# Designing a nanobody against the UPF0102 protein DHU65_04185

The target, UPF0102 protein DHU65_04185 from Bacillota: MNGKEADVQKKITGRAGEKAVADYIKSRKMNVLEKNYVTPFGEIDIIAEDDDYIVFIEVKTRSGDRYGAPSEAVDKTKRKHIVDSAKYYLKVTNSTESFTRFDVAEVFSDNGSYAVNYIEDAFYL

The starting nanobody: EVQLVESGGGLVQTGDSLRLSCAASGSDEIPAASAWFRQAPGKQRELVARVYKDGSTDYADFAKVRFTISRDTAKQTVYLQMSSLRPEDTAVYYCAVVIDFATYWGQGTQVTVSS

Backbone model:
Amino acid sequence: MNGKEADVQKKITGRAGEKAVADYIKSRKMNVLEKNYVTPFGEIDIIAEDDDYIVFIEVKTRSGDRYGAPSEAVDKTKRKHIVDSAKYYLKVTNSTESFTRFDVAEVFSDNGSYAVNYIEDAFYL
Amino acid sequence: EVQLVESGGGLVQTGDSLRLSCAASGSDEIPAASAWFRQAPGKQRELVARVYKDGSTDYADFAKVRFTISRDTAKQTVYLQMSSLRPEDTAVYYCAVVIDFATYWGQGTQVTVSS
């Protein structure tokens, strides 16, 4: 098998990272509403809900980093695209009165397993 | 820019009352919804009460009897009247409003209820 280490890294990132976050979200008693939601303004990685919120979640794969490394803020341009996409979703679903928040899920690969560092209210409007 | 400033928190004794206030600035719109949330240490932030644009209200089960949400649209202020306070009401209380599909949050006010 050629490139075993590179192949493992590719399998660890992307879809595997998003599944790890989805499983984490369900363990926190939230329901996943959408994955990879595409809008004219960009894509939202995960949209979830609980009793009180619609939650827009950015998934950051930290495959080159160790668990516990300092988090990097979502840059201003990316935040604007996420916010605009969230408003698009809320308008399409007629969610005029819904309270919302923006979270970040950081995914680390460690010896074939995944760790999730979940940051509630990672940014505001 | 919409900004929310909470006030009225503090240290009180079991059985006391407090009135929390949330003053909004930066918008003339009546919010589609206004609410109070709370977060105790180690717990998730939870809804306490909300009031909709049409004046209808909704309360968490623990708040239905003891707490009242109200608003003064002329002052752009939302209130939470809390009575018969208990130690389990100890939390940071956050105001939130929904304007044009966007949620704005205050920085929170601490309520501590001693036994």
């Amino acid at each position: 098998m050629n490139g075993k280490e590179a192949d493992v890294q590719k399998k660890i990132t992307g879809r595997a990272g998003e599944k790890a976050v989805a499983d984490y979200i369900k363990s926190r008693k939230m329901n996943v509403l959408e994955k990879n939601y595409v809008t004219p303004f960009g894509e939202i990685d995960i949209i979830a809900e609980d009793d009180d919120y619609i939650v827009f979640i950015e998934v950051k794969t930290r495959s080159g980093d160790r668990y516990g490394a300092p988090s990097e803020a979502v840059d201003k341009t990316k935040r604007k695209h996420i916010v605009d996409s969230a408003k698009y979703y809320l308008k399409v679903t007629n969610s005029t009165e819904s309270f919302t928040r923006f979270d970040v899920a950081e995914v680390f690969s460690d010896n074939g397993s995944y760790a999730v560092n979940y940051i509630e209210d990672a940014f505001y409007l | 820019e919409v900004q929310l400033v909470e006030s009225g928190g503090g240290l009180v004794q079991t059985g006391d009352s407090l009135r929390l206030s949330c003053a909004a600035s930066g918008s003339d719109e009546i919010p589609a919804a206004s609410a109070w949330f709370r977060q105790a240490p180690g717990k998730q932030r939870e809804l306490v009460a909300r009031v909709y644009k049409d004046g209808s209200t909704d309360y968490a089960d623990f708040a239905k009897v003891r707490f009242t949400i109200s608003r003064d649209t002329a002052k752009q202020t939302v209130y939470l009247q809390m009575s018969s306070l208990r130690p389990e009401d100890t939390a940071v209380y956050y105001c939130a409003v929904v304007i044009d599909f966007a949620t704005y949050w205050g920085q929170g006010t601490q309520v501590t209820v001693s036994s």

Residues are numbered sequentially along each chain, not by an antibody scheme. Every structure and binding outcome described here was computed rather than measured.

The site centred on a target loop bearing E97 and F99. In the starting model, the binder's A33, A35, F37, A96 and V98 surrounded F99. Its CDR3 loop reached the target's helical residues L90 and K91, strand residue T100 and terminal L125, while its framework met the target's D52, Y53, D121 and Y124.

## CDR1 and CDR3 along the target's central loop

The first step was S34W in CDR1, which the model predicted would strengthen the interface. Serine and tryptophan both only grazed the target's F99, so direct contact did not explain the gain. Elsewhere, the binder's R50 settled against F99 and hydrogen-bonded to the backbone of target D51, while binder F37 lost touch with F99. The effect may therefore have been indirect. S34W was carried forward.

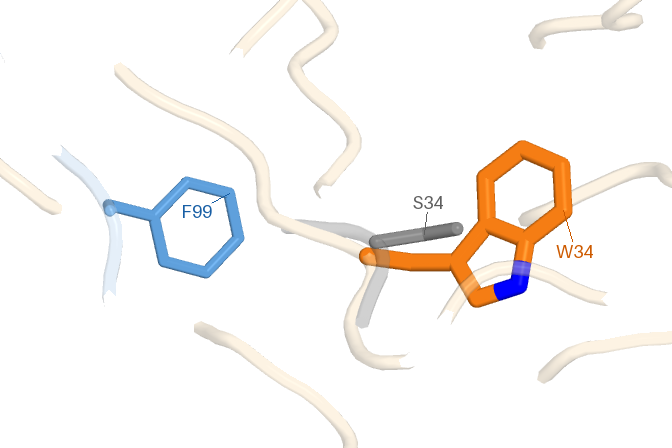
S34W near target F99, with the old side chain in gray, the new one in orange and target residues in blue. Each close-up shows one of several predicted models, with close polar atoms joined by dashes; some don't hold up in repeat predictions, and the text doesn't count them.

The next step combined D100Q and T103L in CDR3, giving a far weaker predicted binder than the best design so far. The model could not place this variant reliably. Binder D100 had made only marginal contact with target K87, but T103 had hydrogen-bonded to both the backbone and side chain of target T100. Leucine has no hydroxyl for such bonds, a plausible cause, although neither substitution was tested alone. Both were discarded.

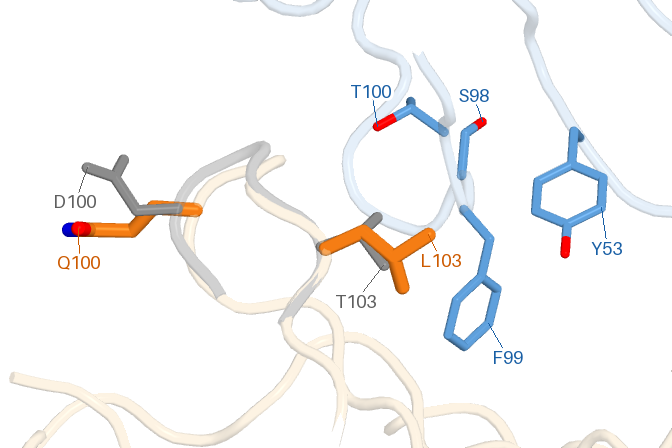
T103L and D100Q, laid onto the earlier design's pose, with target Y53, S98, F99 and T100.

Carrying A35I in CDR1, the binder was expected to bind far worse, again without a reliable bound structure. The methyl group of A35 had rested against the target's F99. Isoleucine is also hydrophobic, but its larger, branched side chain probably took up space that the ring needed. Alanine was retained.

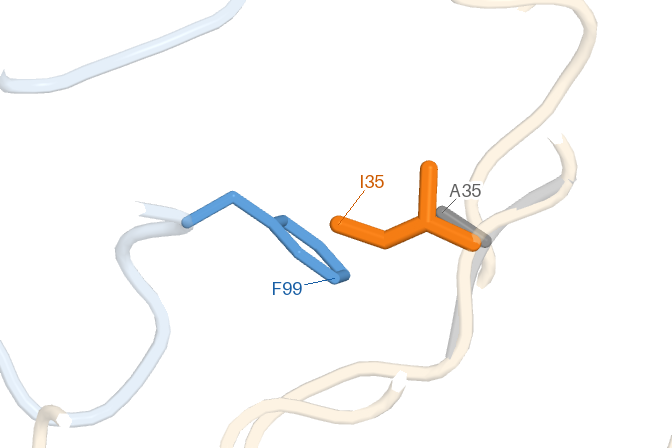
A35I, laid onto the earlier design's pose, with target F99.

Next to the best design so far, a variant with K53S in CDR2 and T103N in CDR3 was predicted to bind far worse. S53 formed hydrogen bonds with target E97, which the lysine had only brushed. N103 touched target F99 and still bonded to the backbone of T100, but not to its side chain. Binder R50, V98 and F101 also lost their contacts with target F99, E97 and S95, respectively. Both pairs that replaced T103 had thus fared badly, suggesting a role for threonine without isolating it. Neither substitution was kept.

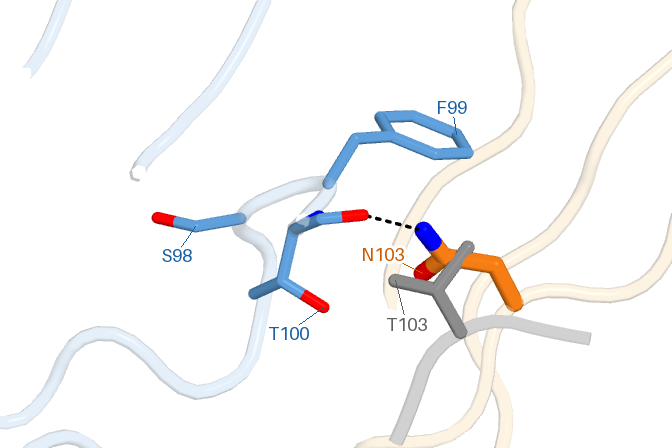
T103N with target S98, F99 and T100.

For F101Y in CDR3, the predicted outcome was essentially no change in affinity. Both rings lay against the target's L90, K91, S95 and T96, where a helix gives way to the loop. The added hydroxyl appeared to be tolerated without contributing, and F101 stayed.

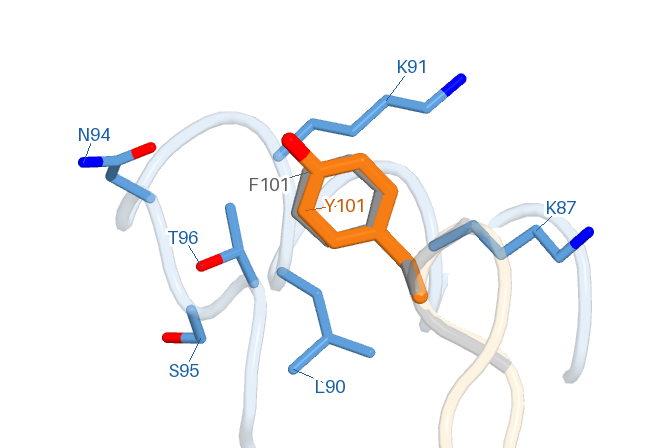
F101Y with target K87, L90, K91, N94, S95 and T96.

## CDR2 and the aromatic contact of CDR3

The calculations indicated that Y52N in CDR2 favored complex formation. The tyrosine had leaned against target E97, whereas the asparagine scarcely reached it. Around them, binder A33 gained contact with E97 and F37 returned to target F99. Binder R50 moved its hydrogen bond from the backbone of target D51 to that of E97, and V98 lost contact with E97. Removing the bulky ring may have let its neighbours fit the loop better. Y52N joined S34W in the best design so far.

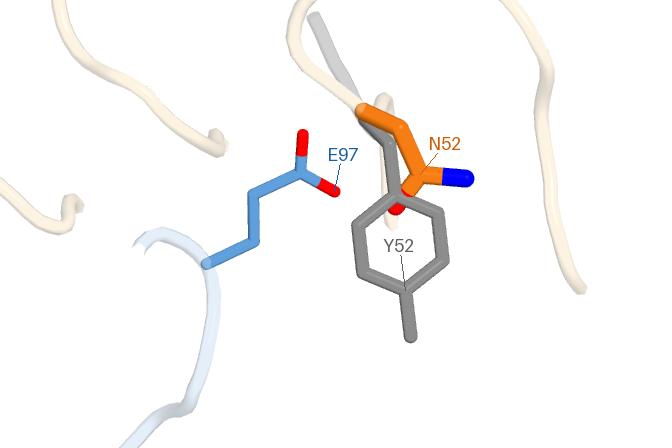
Y52N with target E97.

The model predicted that R50Y, also in CDR2, would weaken the interface. Arginine had lain along target F99 while bonding to the backbone of E97. Tyrosine lost that bond and hardly met F99, and binder A33 slipped away from E97. A long, flexible, positive side chain probably suited this spot, beside an aromatic ring and an acidic residue, better than a rigid, neutral one. R50 stayed.

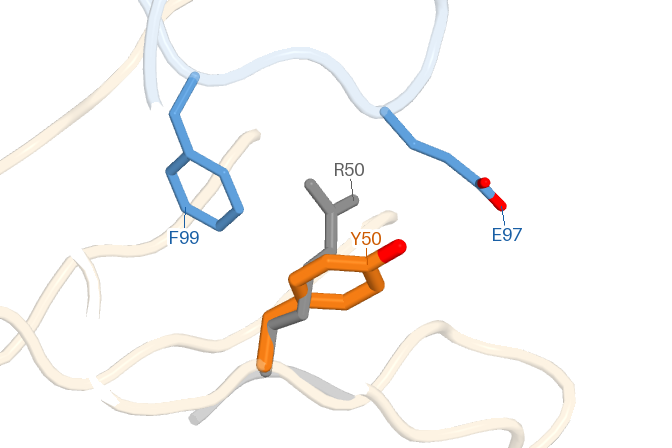
R50Y with target E97 and F99.

With F101I, the binder was a far weaker predicted hit. Isoleucine kept contact with target L90 and T96 but not with K91 or S95. Binder V98 regained target E97, but A33 lost it, and the framework lost the Q44 contact with target E120 and the R45 hydrogen bond to target Y124. Hydrophobicity alone seemed unable to replace a flat ring, and the substitution was dropped.

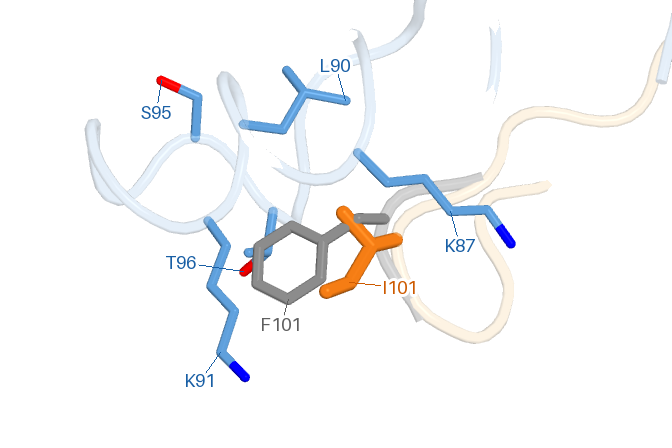
F101I with target K87, L90, K91, S95 and T96.

Carrying F101Y, now alongside N52, the binder was expected to bind like the best design so far. Unlike isoleucine, tyrosine preserved the contacts with target L90, K91, S95 and T96, which pointed to ring shape as the useful property. F101 was retained.

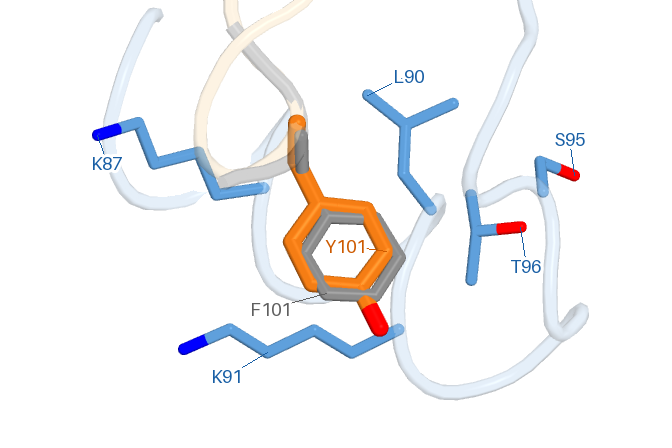
F101Y with target K87, L90, K91, S95 and T96.

Next to the best design so far, a variant with R50K and D54S in CDR2 was predicted to bind better. Lysine stayed against target F99 but gave up the hydrogen bond to the E97 backbone, so that bond appeared dispensable. Binder N52 now hydrogen-bonded to E97, while A32 lost contact with it. Position 54 had no persistent target contact before or after, though removing a negative charge might help near an acidic loop. The credit could not be divided, and both substitutions were carried forward.

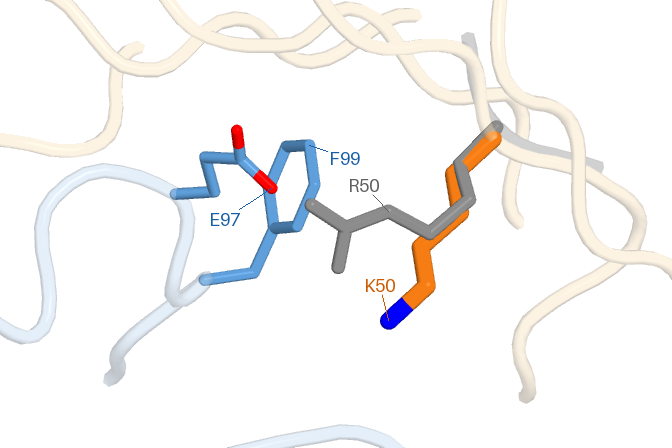
R50K with target E97 and F99.

## CDR1 and CDR3 at the centre and rim

For W34T in CDR1, the prediction was little or no change in affinity. Threonine, like tryptophan and serine before it, only skimmed target F99. A large ring thus seemed unnecessary in this background, and the contacts still offered no reason for the earlier gain over serine. W34 was kept.

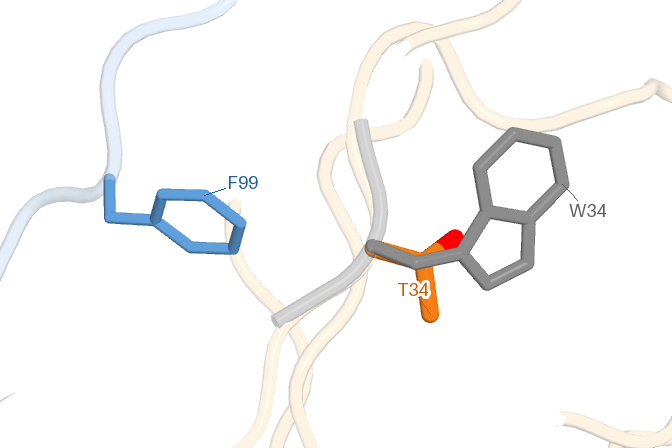
W34T with target F99.

The calculations indicated that F101I, made in the design with K50 and S54, strongly disfavored complex formation. This time isoleucine reached target L90, K91 and T96, missing S95. New contacts from binder A32 to target E97 and from A102 to target L125 did not compensate. So large a penalty with most contacts intact suggested a problem of shape, and F101 stayed.

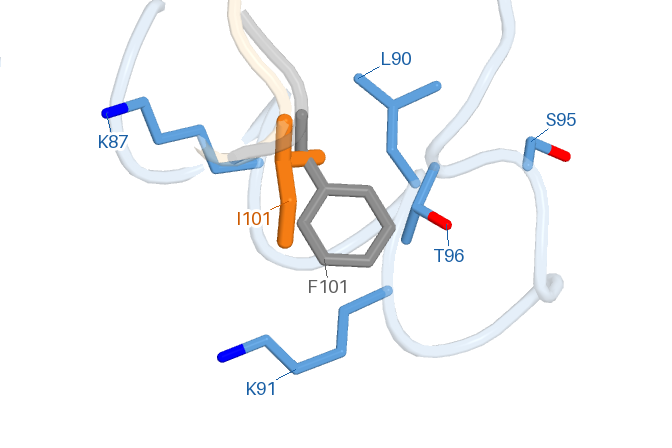
F101I with target K87, L90, K91, S95 and T96.

The model predicted that Y104G in CDR3 would weaken the interface. Tyrosine had rested against the target's L125, while glycine made no lasting contact. Besides removing hydrophobic surface, glycine may have made CDR3 more flexible next to the hydrogen-bonding T103. The substitution was discarded.

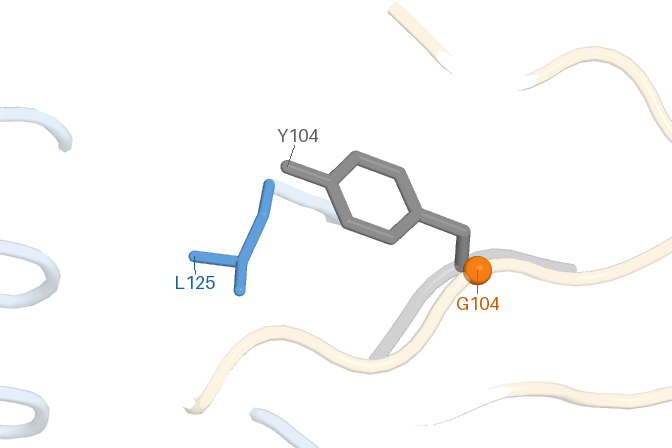
Y104G with target L125.

With A33G in CDR1, the binder was a weaker predicted hit. Alanine had touched both E97 and F99 of the target, whereas glycine lost E97 and only grazed F99. Even a methyl group appeared to fill useful space here, and A33 was retained.

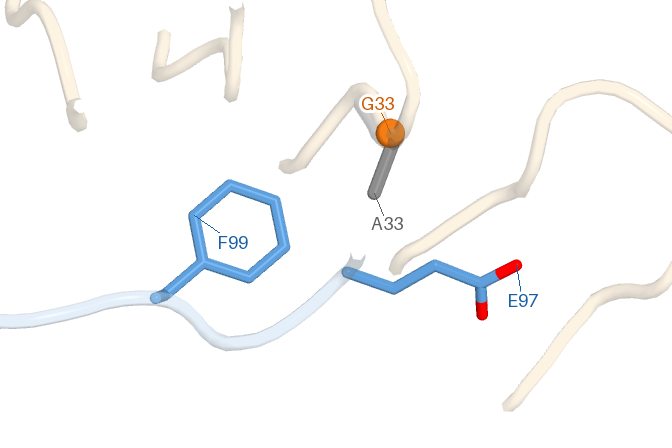
A33G with target E97 and F99.

Carrying A33E in CDR1 and N52G in CDR2, the binder was expected to bind worse. E33 kept contact with target F99 but brought a negative charge close to target E97. G52 lost the asparagine's hydrogen bond and close fit with E97, and binder L47 no longer nestled against target D52. Charge repulsion, the missing bond or both could have been responsible. Neither substitution was kept.

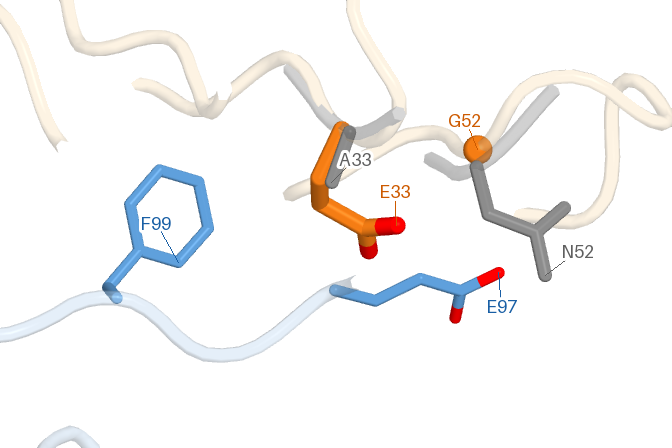
A33E and N52G with target E97 and F99.

Next to the best design so far, which now included K50 and S54, the F101Y variant was predicted to bind about equally well. Its ring again covered target L90, K91, S95 and T96, and phenylalanine stayed.

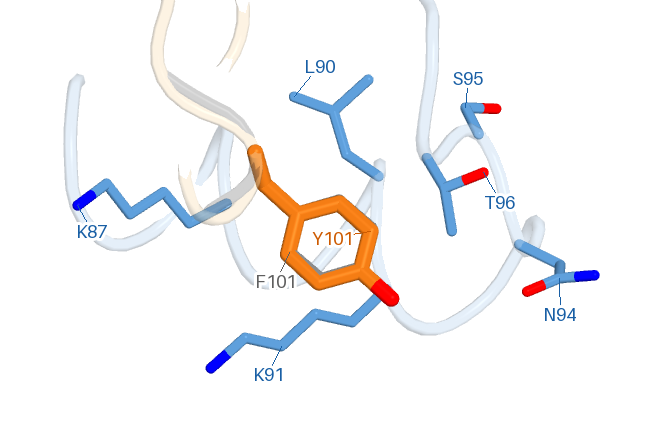
F101Y with target K87, L90, K91, N94, S95 and T96.

For A96V, at the base of CDR3, the predicted outcome was a loss of affinity. Valine still touched target F99, but binder F37 shifted from F99 to target D52. Binder L47 lost its backbone hydrogen bond to D52 and Q44 lost target E120, although A32 gained target E97. As at position 35, extra bulk beside F99 probably disturbed the fit. A96 was retained.

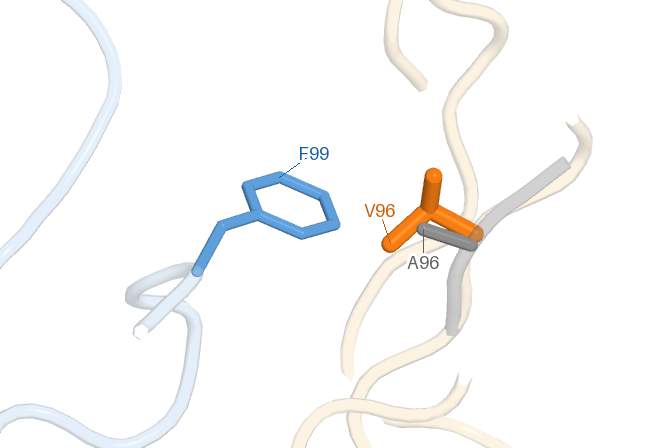
A96V with target F99.

The calculations indicated that W34T and F101Y together were roughly neutral toward complex formation, as each had been alone. T34 only brushed target F99, and Y101 kept the phenylalanine's contacts. Binder Y104 lost touch with target L125 at no evident cost, so that contact alone may not have explained the Y104G result. The pair was not adopted.

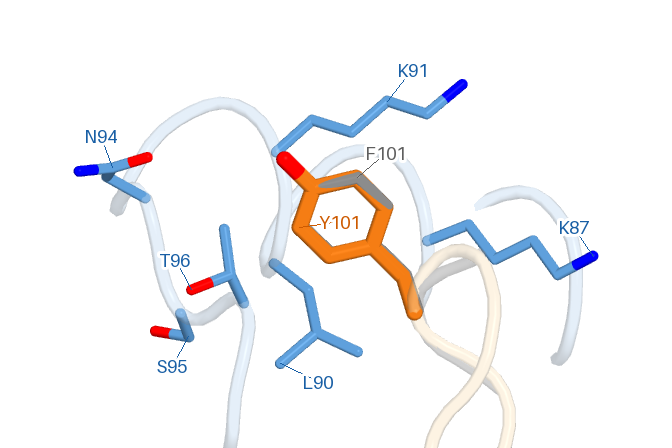
F101Y with target K87, L90, K91, N94, S95 and T96.

The model predicted that F101S would weaken the interface. Serine reached only target L90, leaving K91, S95 and T96 uncovered. Binder A32 and V98 gained contact with target E97 and A102 with target L125, while A33 lost E97. Serine cost less than isoleucine despite touching less of the target, so isoleucine's branching may have added a penalty beyond the missing ring. F101 stayed.

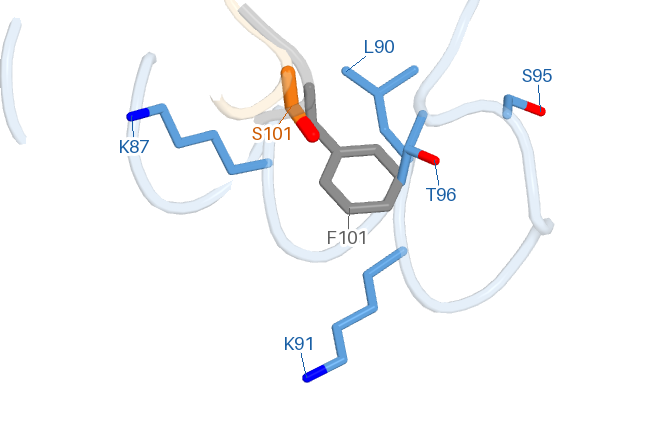
F101S with target K87, L90, K91, S95 and T96.

## What the target wants from a binder

The best design overall carried S34W, R50K, Y52N and D54S. It was predicted to bind far better than the starting nanobody, with a confidently modelled interface.

Its sequence: EVQLVESGGGLVQTGDSLRLSCAASGSDEIPAAWAWFRQAPGKQRELVAKVNKSGSTDYADFAKVRFTISRDTAKQTVYLQMSSLRPEDTAVYYCAVVIDFATYWGQGTQVTVSS

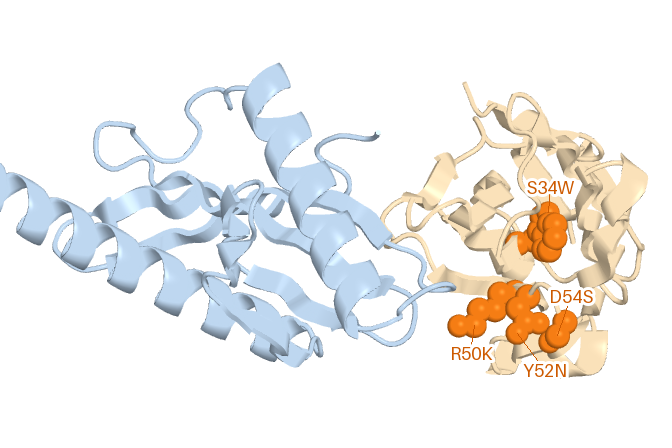
The final complex, with the target in pale blue, the binder in pale orange and side chains that differ from the start as orange spheres.

The predictions favored a close-fitting pocket for target F99, lined by binder A33, A35, F37, K50, A96 and V98. Alanine did better than a larger, branched residue at 35 and 96, and better than glycine at 33. Position 50 suited lysine or arginine rather than tyrosine, while 34 accepted tryptophan or threonine. Beside target E97, the small, polar N52 was preferred to tyrosine. An acidic residue at 33 and glycine at 52 were disfavored, at least together.

In CDR3, the predictions favored phenylalanine or tyrosine at 101 to cover target L90, K91, S95 and T96, and disfavored serine and especially isoleucine. They favored Y104 over glycine and supported keeping T103 for its hydrogen bonds to target T100, although that evidence came only from paired substitutions.

The framework completed the modelled interface. Binder Q44 hydrogen-bonded to target E120, R45 formed a salt bridge with target D121 and a hydrogen bond with Y53, L47 held target D52, and W105 lay against target Y53 and Y124. These positions were never varied, so their preferences remained untested.